The target is RsmD, a 16S rRNA guanine methyltransferase from Bacillota: MRVTGGKYRGMKLTGPSHHGLRPMMDRIREALFNILAGFFVGGSVLDLFAGSGSLGIEALSRGAESVLFVEKDPRSLRVLRQNLRALQERGDWDGKERIRVRPGDVFHVLPRLQGEGEKFDLIFADPPFPADLWVKILEAVDGNQVLAEDGLLVMQVRRDRILPERVGDLARRERRIYGETSLEFWRCLR

The starting design is a 66-residue minibinder: DEELYRAIGAELERLFAGRPAPDSYEIQAVLRRFGVDVSRSPRLRRLWRRHAVPLFHDPAFRARFA

Predicted structure:
């Protein structure tokens, strides 16, 4: 698994290898960030369910000013921190990007981010599919107002799961299918 | 204004046609040439994003890059 484009293109990423985790393929991540290319001129990123950190690290490579990684699983946190150390040890790392790691459950972290006045231009959510958390994530992102004005929420959703077109002030703008998964692009209506 | 951002889109197409789509740093450099400095202005970043999403979502525009 590797960074597919931007400043850190070709950087190797350690993925979680334990049973039940499914990392986003390099090809799907590359396609995602090609769609995002013109959107992403700096700004802040929230990586919910960060795993190995591949999405947030790709965002840094593609010009994000800051990323907050949220992950609750200790094994995933070790992999995430290993990948972040590798990034920060690179000769081309200049220290200007702000990297934060928030261990914990997304649904406990999001209200705290609201209380801290945090807003993000881009939010990733790639939850474990069996838990069926997609509507709950949409409700939490909307209710805790962590998505910036004109921001974008990108979710990885099981192909056969049909979500409402709107949850609170969030609306689905696009859905792209990649095998047994889809990428959904959600924006605030306001 | 919309005319400004249309001109920026045309310049991106001219500079990057047949090449990989521009990354954030390359886009910011082009924006600065048009007097748009998004590094210090969240408002200008939001304005650019409003224009860029439809542009980069357009299959005809995307087909110009490698």
């Amino acid at each position: 698994m590797r960074v597919t484009g931007g400043k850190y293109r070709g950087m190797k990423l350690t993925g979680p290898s334990h049973h039940g985790l499914r990392p986003m393929m390099d090809r799907i991540r590359e396609a995602l960030f090609n769609i995002l290319a013109g959107f992403f001129v700096g700004g802040s990123v929230l990586d919910l369910f960060a795993g190995s950190g591949s999405l947030g690290i790709e965002a840094l490579s593609r010009g994000a000013e800051s990323v907050l990684f949220v992950e609750k699983d200790p094994r995933s946190l070790r992999v995430l921190r290993q990948n972040l150390r590798a990034l920060q040890e690179r000769g081309d790392w200049d220290g200007k990007e702000r990297i934060r790691v928030r261990p914990g459950d997304v649904f406990h972290v999001l209200p705290r981010l609201q209380g801290e006045g945090e807003k993000f231009d881009l939010i990733f959510a790639d939850p474990p599919f069996p838990a069926d958390l997609w509507v709950k994530i949409l409700e939490a992102v909307d209710g805790n107002q962590v998505l910036a004005e004109d921001g974008l929420l990108v979710m990885q959703v099981r192909r056969d799961r049909i979500l409402p077109e709107r949850v609170g002030d969030l609306a689905r703008r696009e859905r792209r299918i990649y095998g047994e998964t889809s990428l959904e692009f959600w924006r605030c209506l306001r | 204004d919309e005319e400004l951002y249309r001109a920026i889109g045309a310049e991106l197409e001219r500079l990057f046609a047949g090449r990989p789509a521009p990354d954030s740093y390359e886009i910011q450099a082009v924006l600065r040439r048009f007097g748009v400095d998004v590094s210090r202005s969240p408002r200008l970043r939001r304005l650019w994003r409003r224009h860029a999403v439809p542009l980069f979502h357009d299959p005809a525009f995307r087909a110009r890059f490698a």

The site is made mostly of loops. At its centre is the target's stretch from Ala37 to Gly43, where glycines leave backbone exposed among the hydrophobic Phe39, Phe40 and Val41. Around it lie the acidic Glu65, Asp121, Glu149, Asp150 and Glu174. The starting binder covers the centre with its second and third helices and reaches several of the acids with arginines. All the structures and binding effects that follow are computer predictions, not laboratory measurements.

The first trial, P22A, is disfavored by the calculation. The binder's Pro22, in the loop before helix 2, only grazes the target's Ala37, yet with alanine there the model cannot place the binder with confidence. So small a contact hardly explains this; the proline ring may matter because it stiffens the loop.

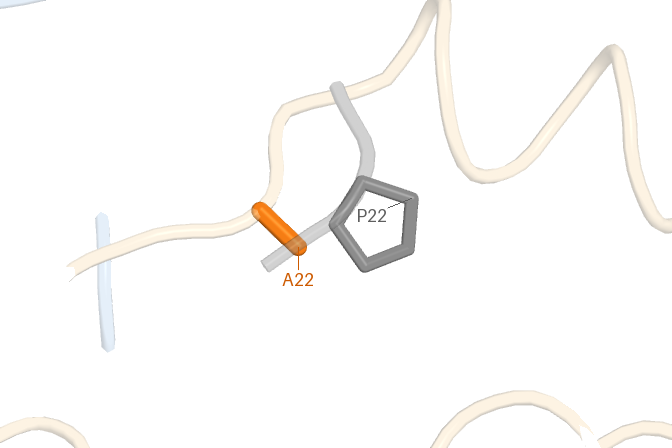
P22A, with no target residue near enough to draw; in the close-ups, old side chains are gray, new ones orange and target residues blue. Each close-up shows one of several predicted models, with close polar atoms joined by dashes; the text goes by what most predictions agree on, which may be fewer bonds.

With A21L+P54R, predicted affinity stays about level. Binder position 21 lies in the same loop and position 54 in helix 3, and neither holds a steady contact with the target before or after. The starting design remains the best design so far.

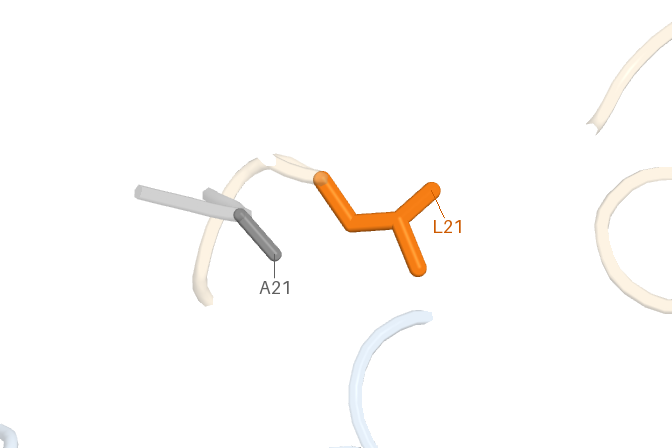
A21L, with no target residue within drawing distance.

R45D+F56I is expected to be a weaker binder. In helix 3, Arg45 had rested on the target's Gly42 and formed a salt bridge with Glu65, while Phe56 covered Ala37 and Gly38. Now no reliable pose emerges. Aspartate would face a like charge and isoleucine lacks the flat ring, but we cannot separate the two effects.

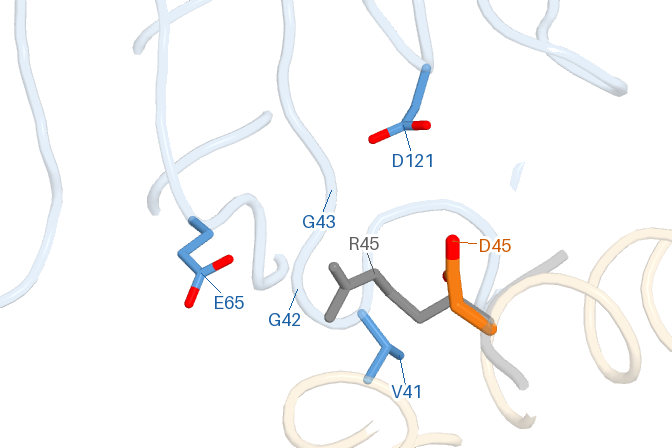
R45D beside the target's Val41, Gly42, Gly43, Glu65 and Asp121.

The modelled interface deteriorates with A52W. The binder's Ala52, in helix 3, sits directly against the target's Gly38, and with tryptophan the placement becomes uncertain. A methyl group lets a helix lie close to a glycine, and there is probably no room for a double ring.

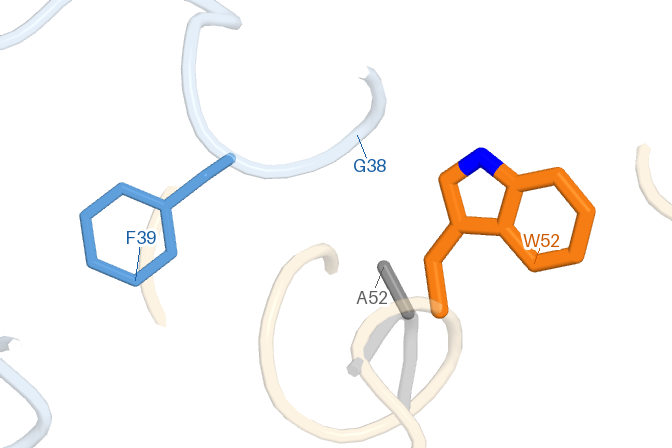
A52W with the target's Gly38 and Phe39.

Predicted affinity falls for S24W+A52L. Ser24, in the binder's helix 2, had touched the target's Phe40 and hydrogen-bonded to its backbone, and Ala52 had met Gly38. With both enlarged, the model settles on no convincing complex. Crowding is plausible at either position, though neither can be singled out.

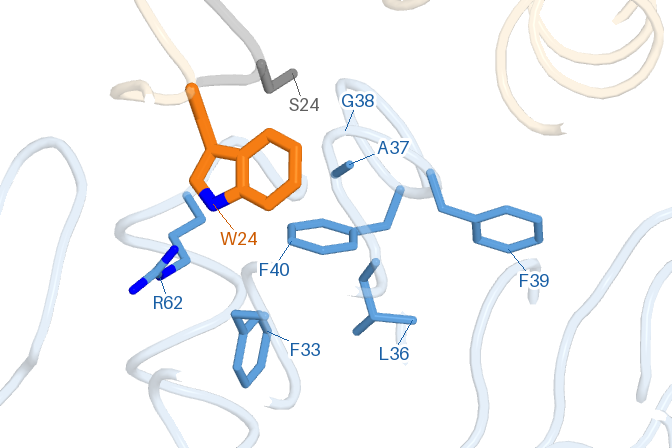
S24W among the target's Phe33, Leu36 to Phe40, and Arg62.

The calculation disfavors R45P, and again offers no dependable pose. Proline cannot replace the salt bridge from the binder's Arg45 to the target's Glu65, and it may also distort helix 3. Both replacements tried here remove the positive charge, which suggests, without proving, that the charge is useful.

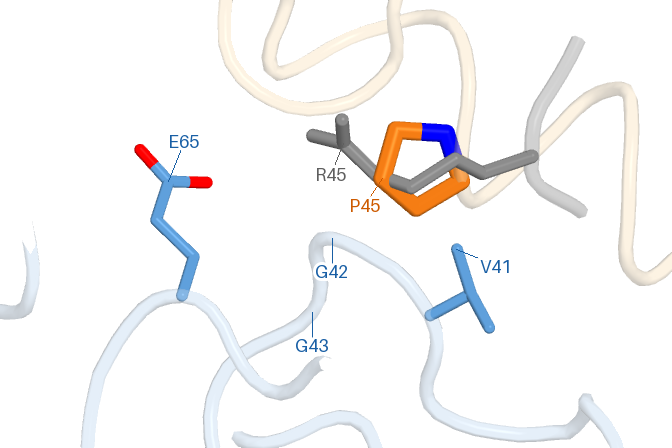
R45P near the target's Val41, Gly42, Gly43 and Glu65.

R49W+F56Y is also expected to bind more weakly. The binder's Arg49, in helix 3, had lain against the target's Phe39 and paired with Asp121, and Phe56 had covered Ala37 and Gly38. The variant has no trustworthy placement. Tryptophan gives up the charge pair and tyrosine adds a hydroxyl near a nonpolar contact; either could be responsible.

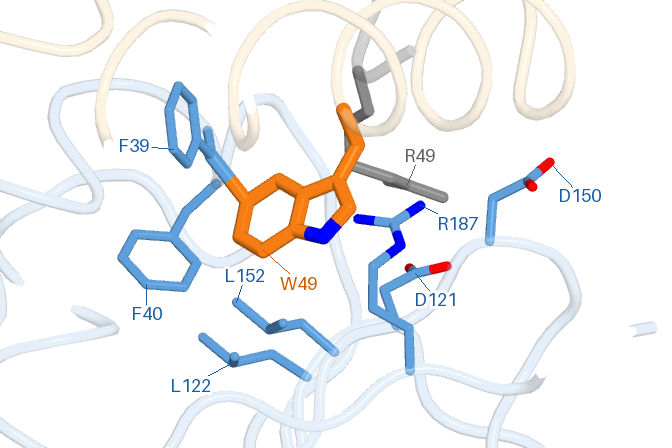
R49W with target residues including Phe39, Phe40, Asp121 and Asp150.

With S24N, predicted affinity falls. Asparagine can form hydrogen bonds, as the binder's Ser24 does with the backbone of the target's Phe40, but the pose is left unresolved. Being polar is evidently not enough here, and the extra bulk may be the obstacle.

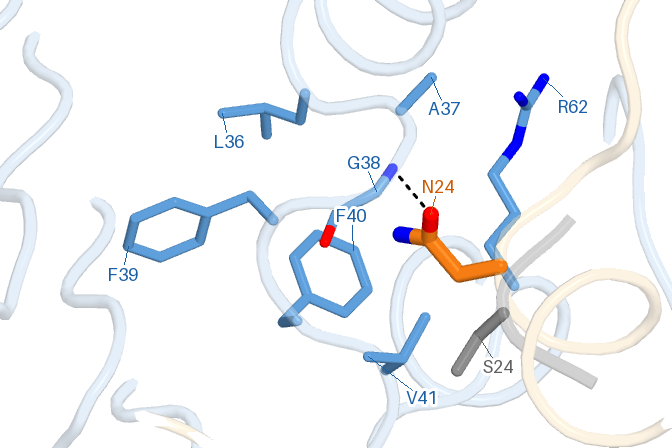
S24N beside the target's Leu36 to Val41 and Arg62.

S24G is favored by the calculation. The binder gives up serine's contacts with the target's Phe40, and Gly24 instead makes a backbone-to-backbone hydrogen bond with Arg62. Elsewhere, the binder's Tyr25 gains a hydrogen bond to Glu97, and its His57 trades one with Glu174 for one with the backbone of Ile35. Removing the side chain probably lets helix 2 settle closer, a reading consistent with the asparagine and tryptophan variants. This becomes the best design so far.

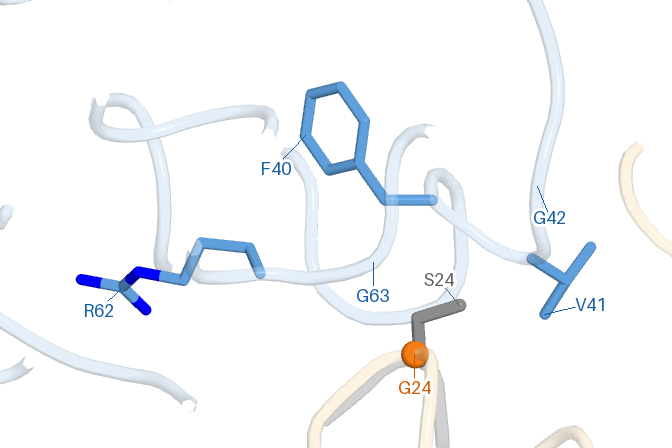
S24G with the target's Phe40, Val41, Gly42, Arg62 and Gly63.

On that background, I27M makes the modelled interface deteriorate. Methionine in helix 2 touches the target's Val41 just as isoleucine did. The binder's Asp23 picks up a contact with Gly6, while its Arg45 loses one with Gly43. These shifts do not clearly explain the result, though a flexible chain may fit Val41 less firmly than a branched one.

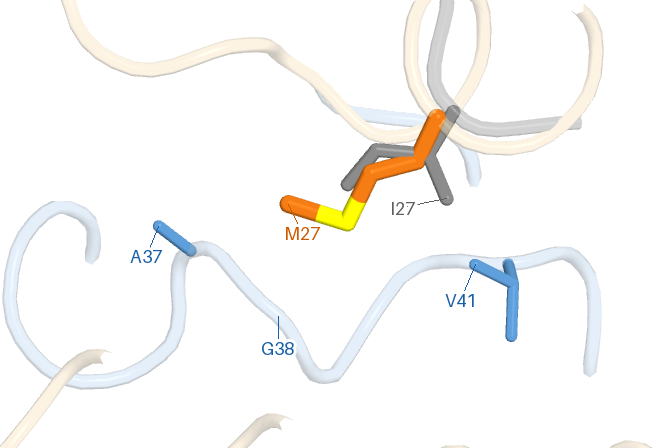
I27M near the target's Ala37, Gly38 and Val41.

Predicted affinity rises with H57R. At this position in helix 3, the binder exchanges histidine's hydrogen bond to the backbone of the target's Ile35 for a salt bridge with Glu174. The arginine also comes near the target's Arg176, a like charge, but the attraction apparently outweighs the repulsion. The best design so far now carries S24G+H57R.

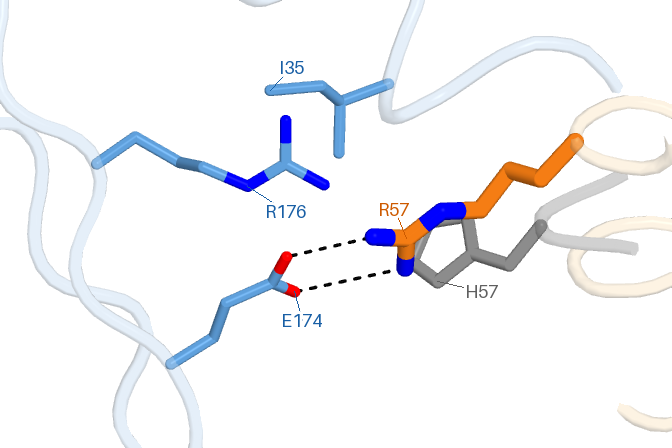
H57R with the target's Ile35, Glu174 and Arg176.

I27M, tried on this updated design, is expected to be a much weaker binder. Where the binder's Ile27 had leaned on the target's Val41, the model now finds no credible arrangement of the complex. On both backgrounds isoleucine is preferred, so shape seems to matter as well as hydrophobicity.

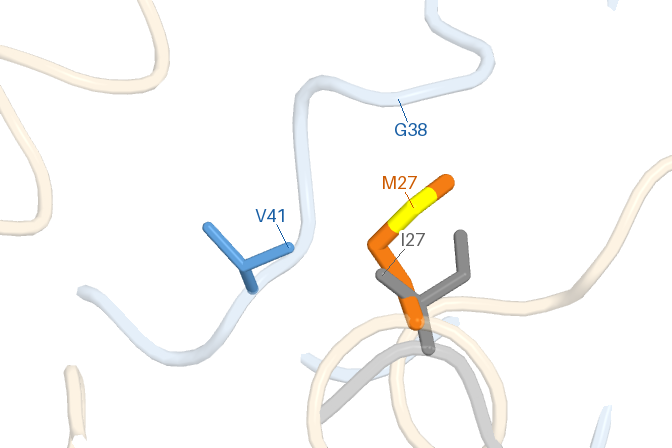
I27M beside the target's Gly38 and Val41.

Y25R+R50N is strongly disfavored by the calculation. In helix 2, the binder's Arg25 keeps tyrosine's contacts with the target's Lys7, Gly63 and Leu60 backbone, adds a hydrogen bond to the Ser61 backbone, and turns the hydrogen bond with Glu97 into a salt bridge. But it also puts positive charge beside Lys7. In helix 3, Asn50 loses the salt bridge to Asp150 and has no steady partner. The binder's Arg46 lets go of Glu149 and its Arg45 of Gly43, while its Asp23 meets Arg62. Repulsion and lost charge pairs may outweigh the gains, but we cannot say which change costs more.

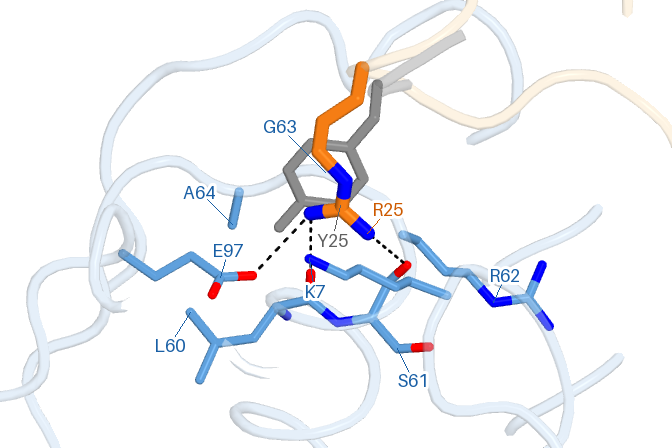
Y25R among the target's Lys7, Leu60 to Ala64, and Glu97.

The modelled interface improves with A21I+F61Y. In the binder's loop, Ile21 reaches the target's Ala37, where alanine had no steady contact. Position 61, in helix 4, has no lasting contact with either ring. The binder's Asp23, Tyr25 and Gln28 gain hydrogen bonds to the backbone of Gly6, Arg62 and Val41, respectively, while Tyr25 loses Leu60, Gly63 and Glu97. The new hydrophobic contact is a tempting explanation, but neither change is tested alone, and leucine at 21, alongside P54R, made no such contact. Both changes are kept.

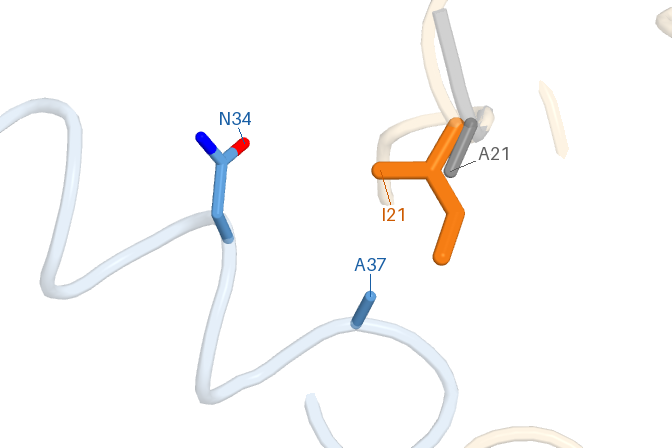
A21I with the target's Asn34 and Ala37, the old binder laid onto the new pose.

With H51R, predicted affinity falls sharply. Neither histidine nor arginine at this helix 3 position has a steady contact with the target, so contacts do not explain the loss. The cause might lie within the binder, where another positive charge joins Arg49 and Arg50.

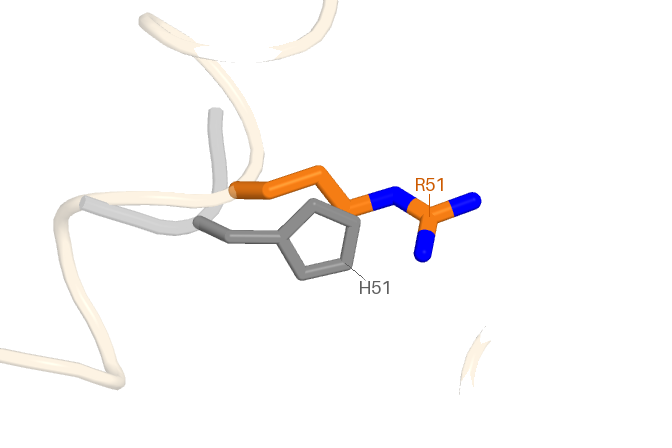
H51R, with no target residue close enough to show.

The best design overall carries A21I+S24G+H57R+F61Y. It is expected to be a much stronger binder than the start, and its interface is modelled with confidence: DEELYRAIGAELERLFAGRPIPDGYEIQAVLRRFGVDVSRSPRLRRLWRRHAVPLFRDPAYRARFA

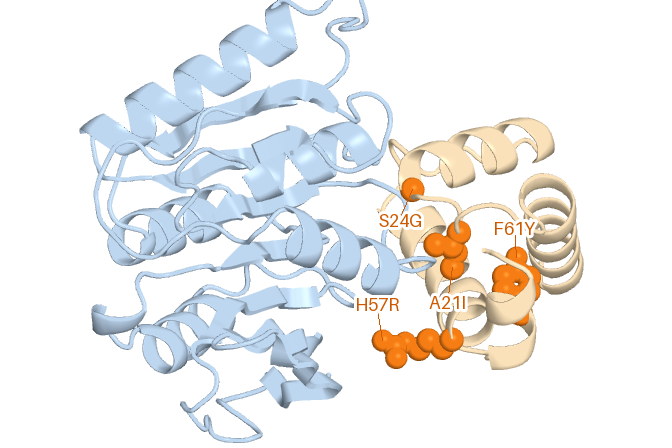
The final complex, with the target pale blue, the binder pale orange and the side chains that differ from the start as orange spheres.

What does this target want? At the centre, the predictions favor a close, hydrophobic fit. The binder's Ile27, Val38 and Trp48 gather around the target's Val41, Val53 meets Phe39, and Ile21 and Phe56 cover Ala37. They favor very small residues at the tight spots, with Gly24 by the target's Arg62 and Ala52 on Gly38. Exposed target backbone takes hydrogen bonds from the binder's Asp23, Gly24, Tyr25, Gln28, Trp48 and Arg49.

At the acidic rim, the predictions favor arginine. In the final model, the binder's Arg45 and Arg49 both pair with the target's Asp121, Arg46 with Glu149, and Arg57 with Glu174. Of these, only Arg57 is shown to help the prediction by being introduced alone, and extra charge is no general remedy, as arginine at 51 shows.

The calculations argue against bulk at binder positions 24 and 52, methionine at 27, proline at 45 and alanine in place of Pro22. Less certainly, because those changes came in pairs, they discourage removing the arginines at 49 and 50, replacing Phe56, or putting a positive charge at 25 beside the target's Lys7.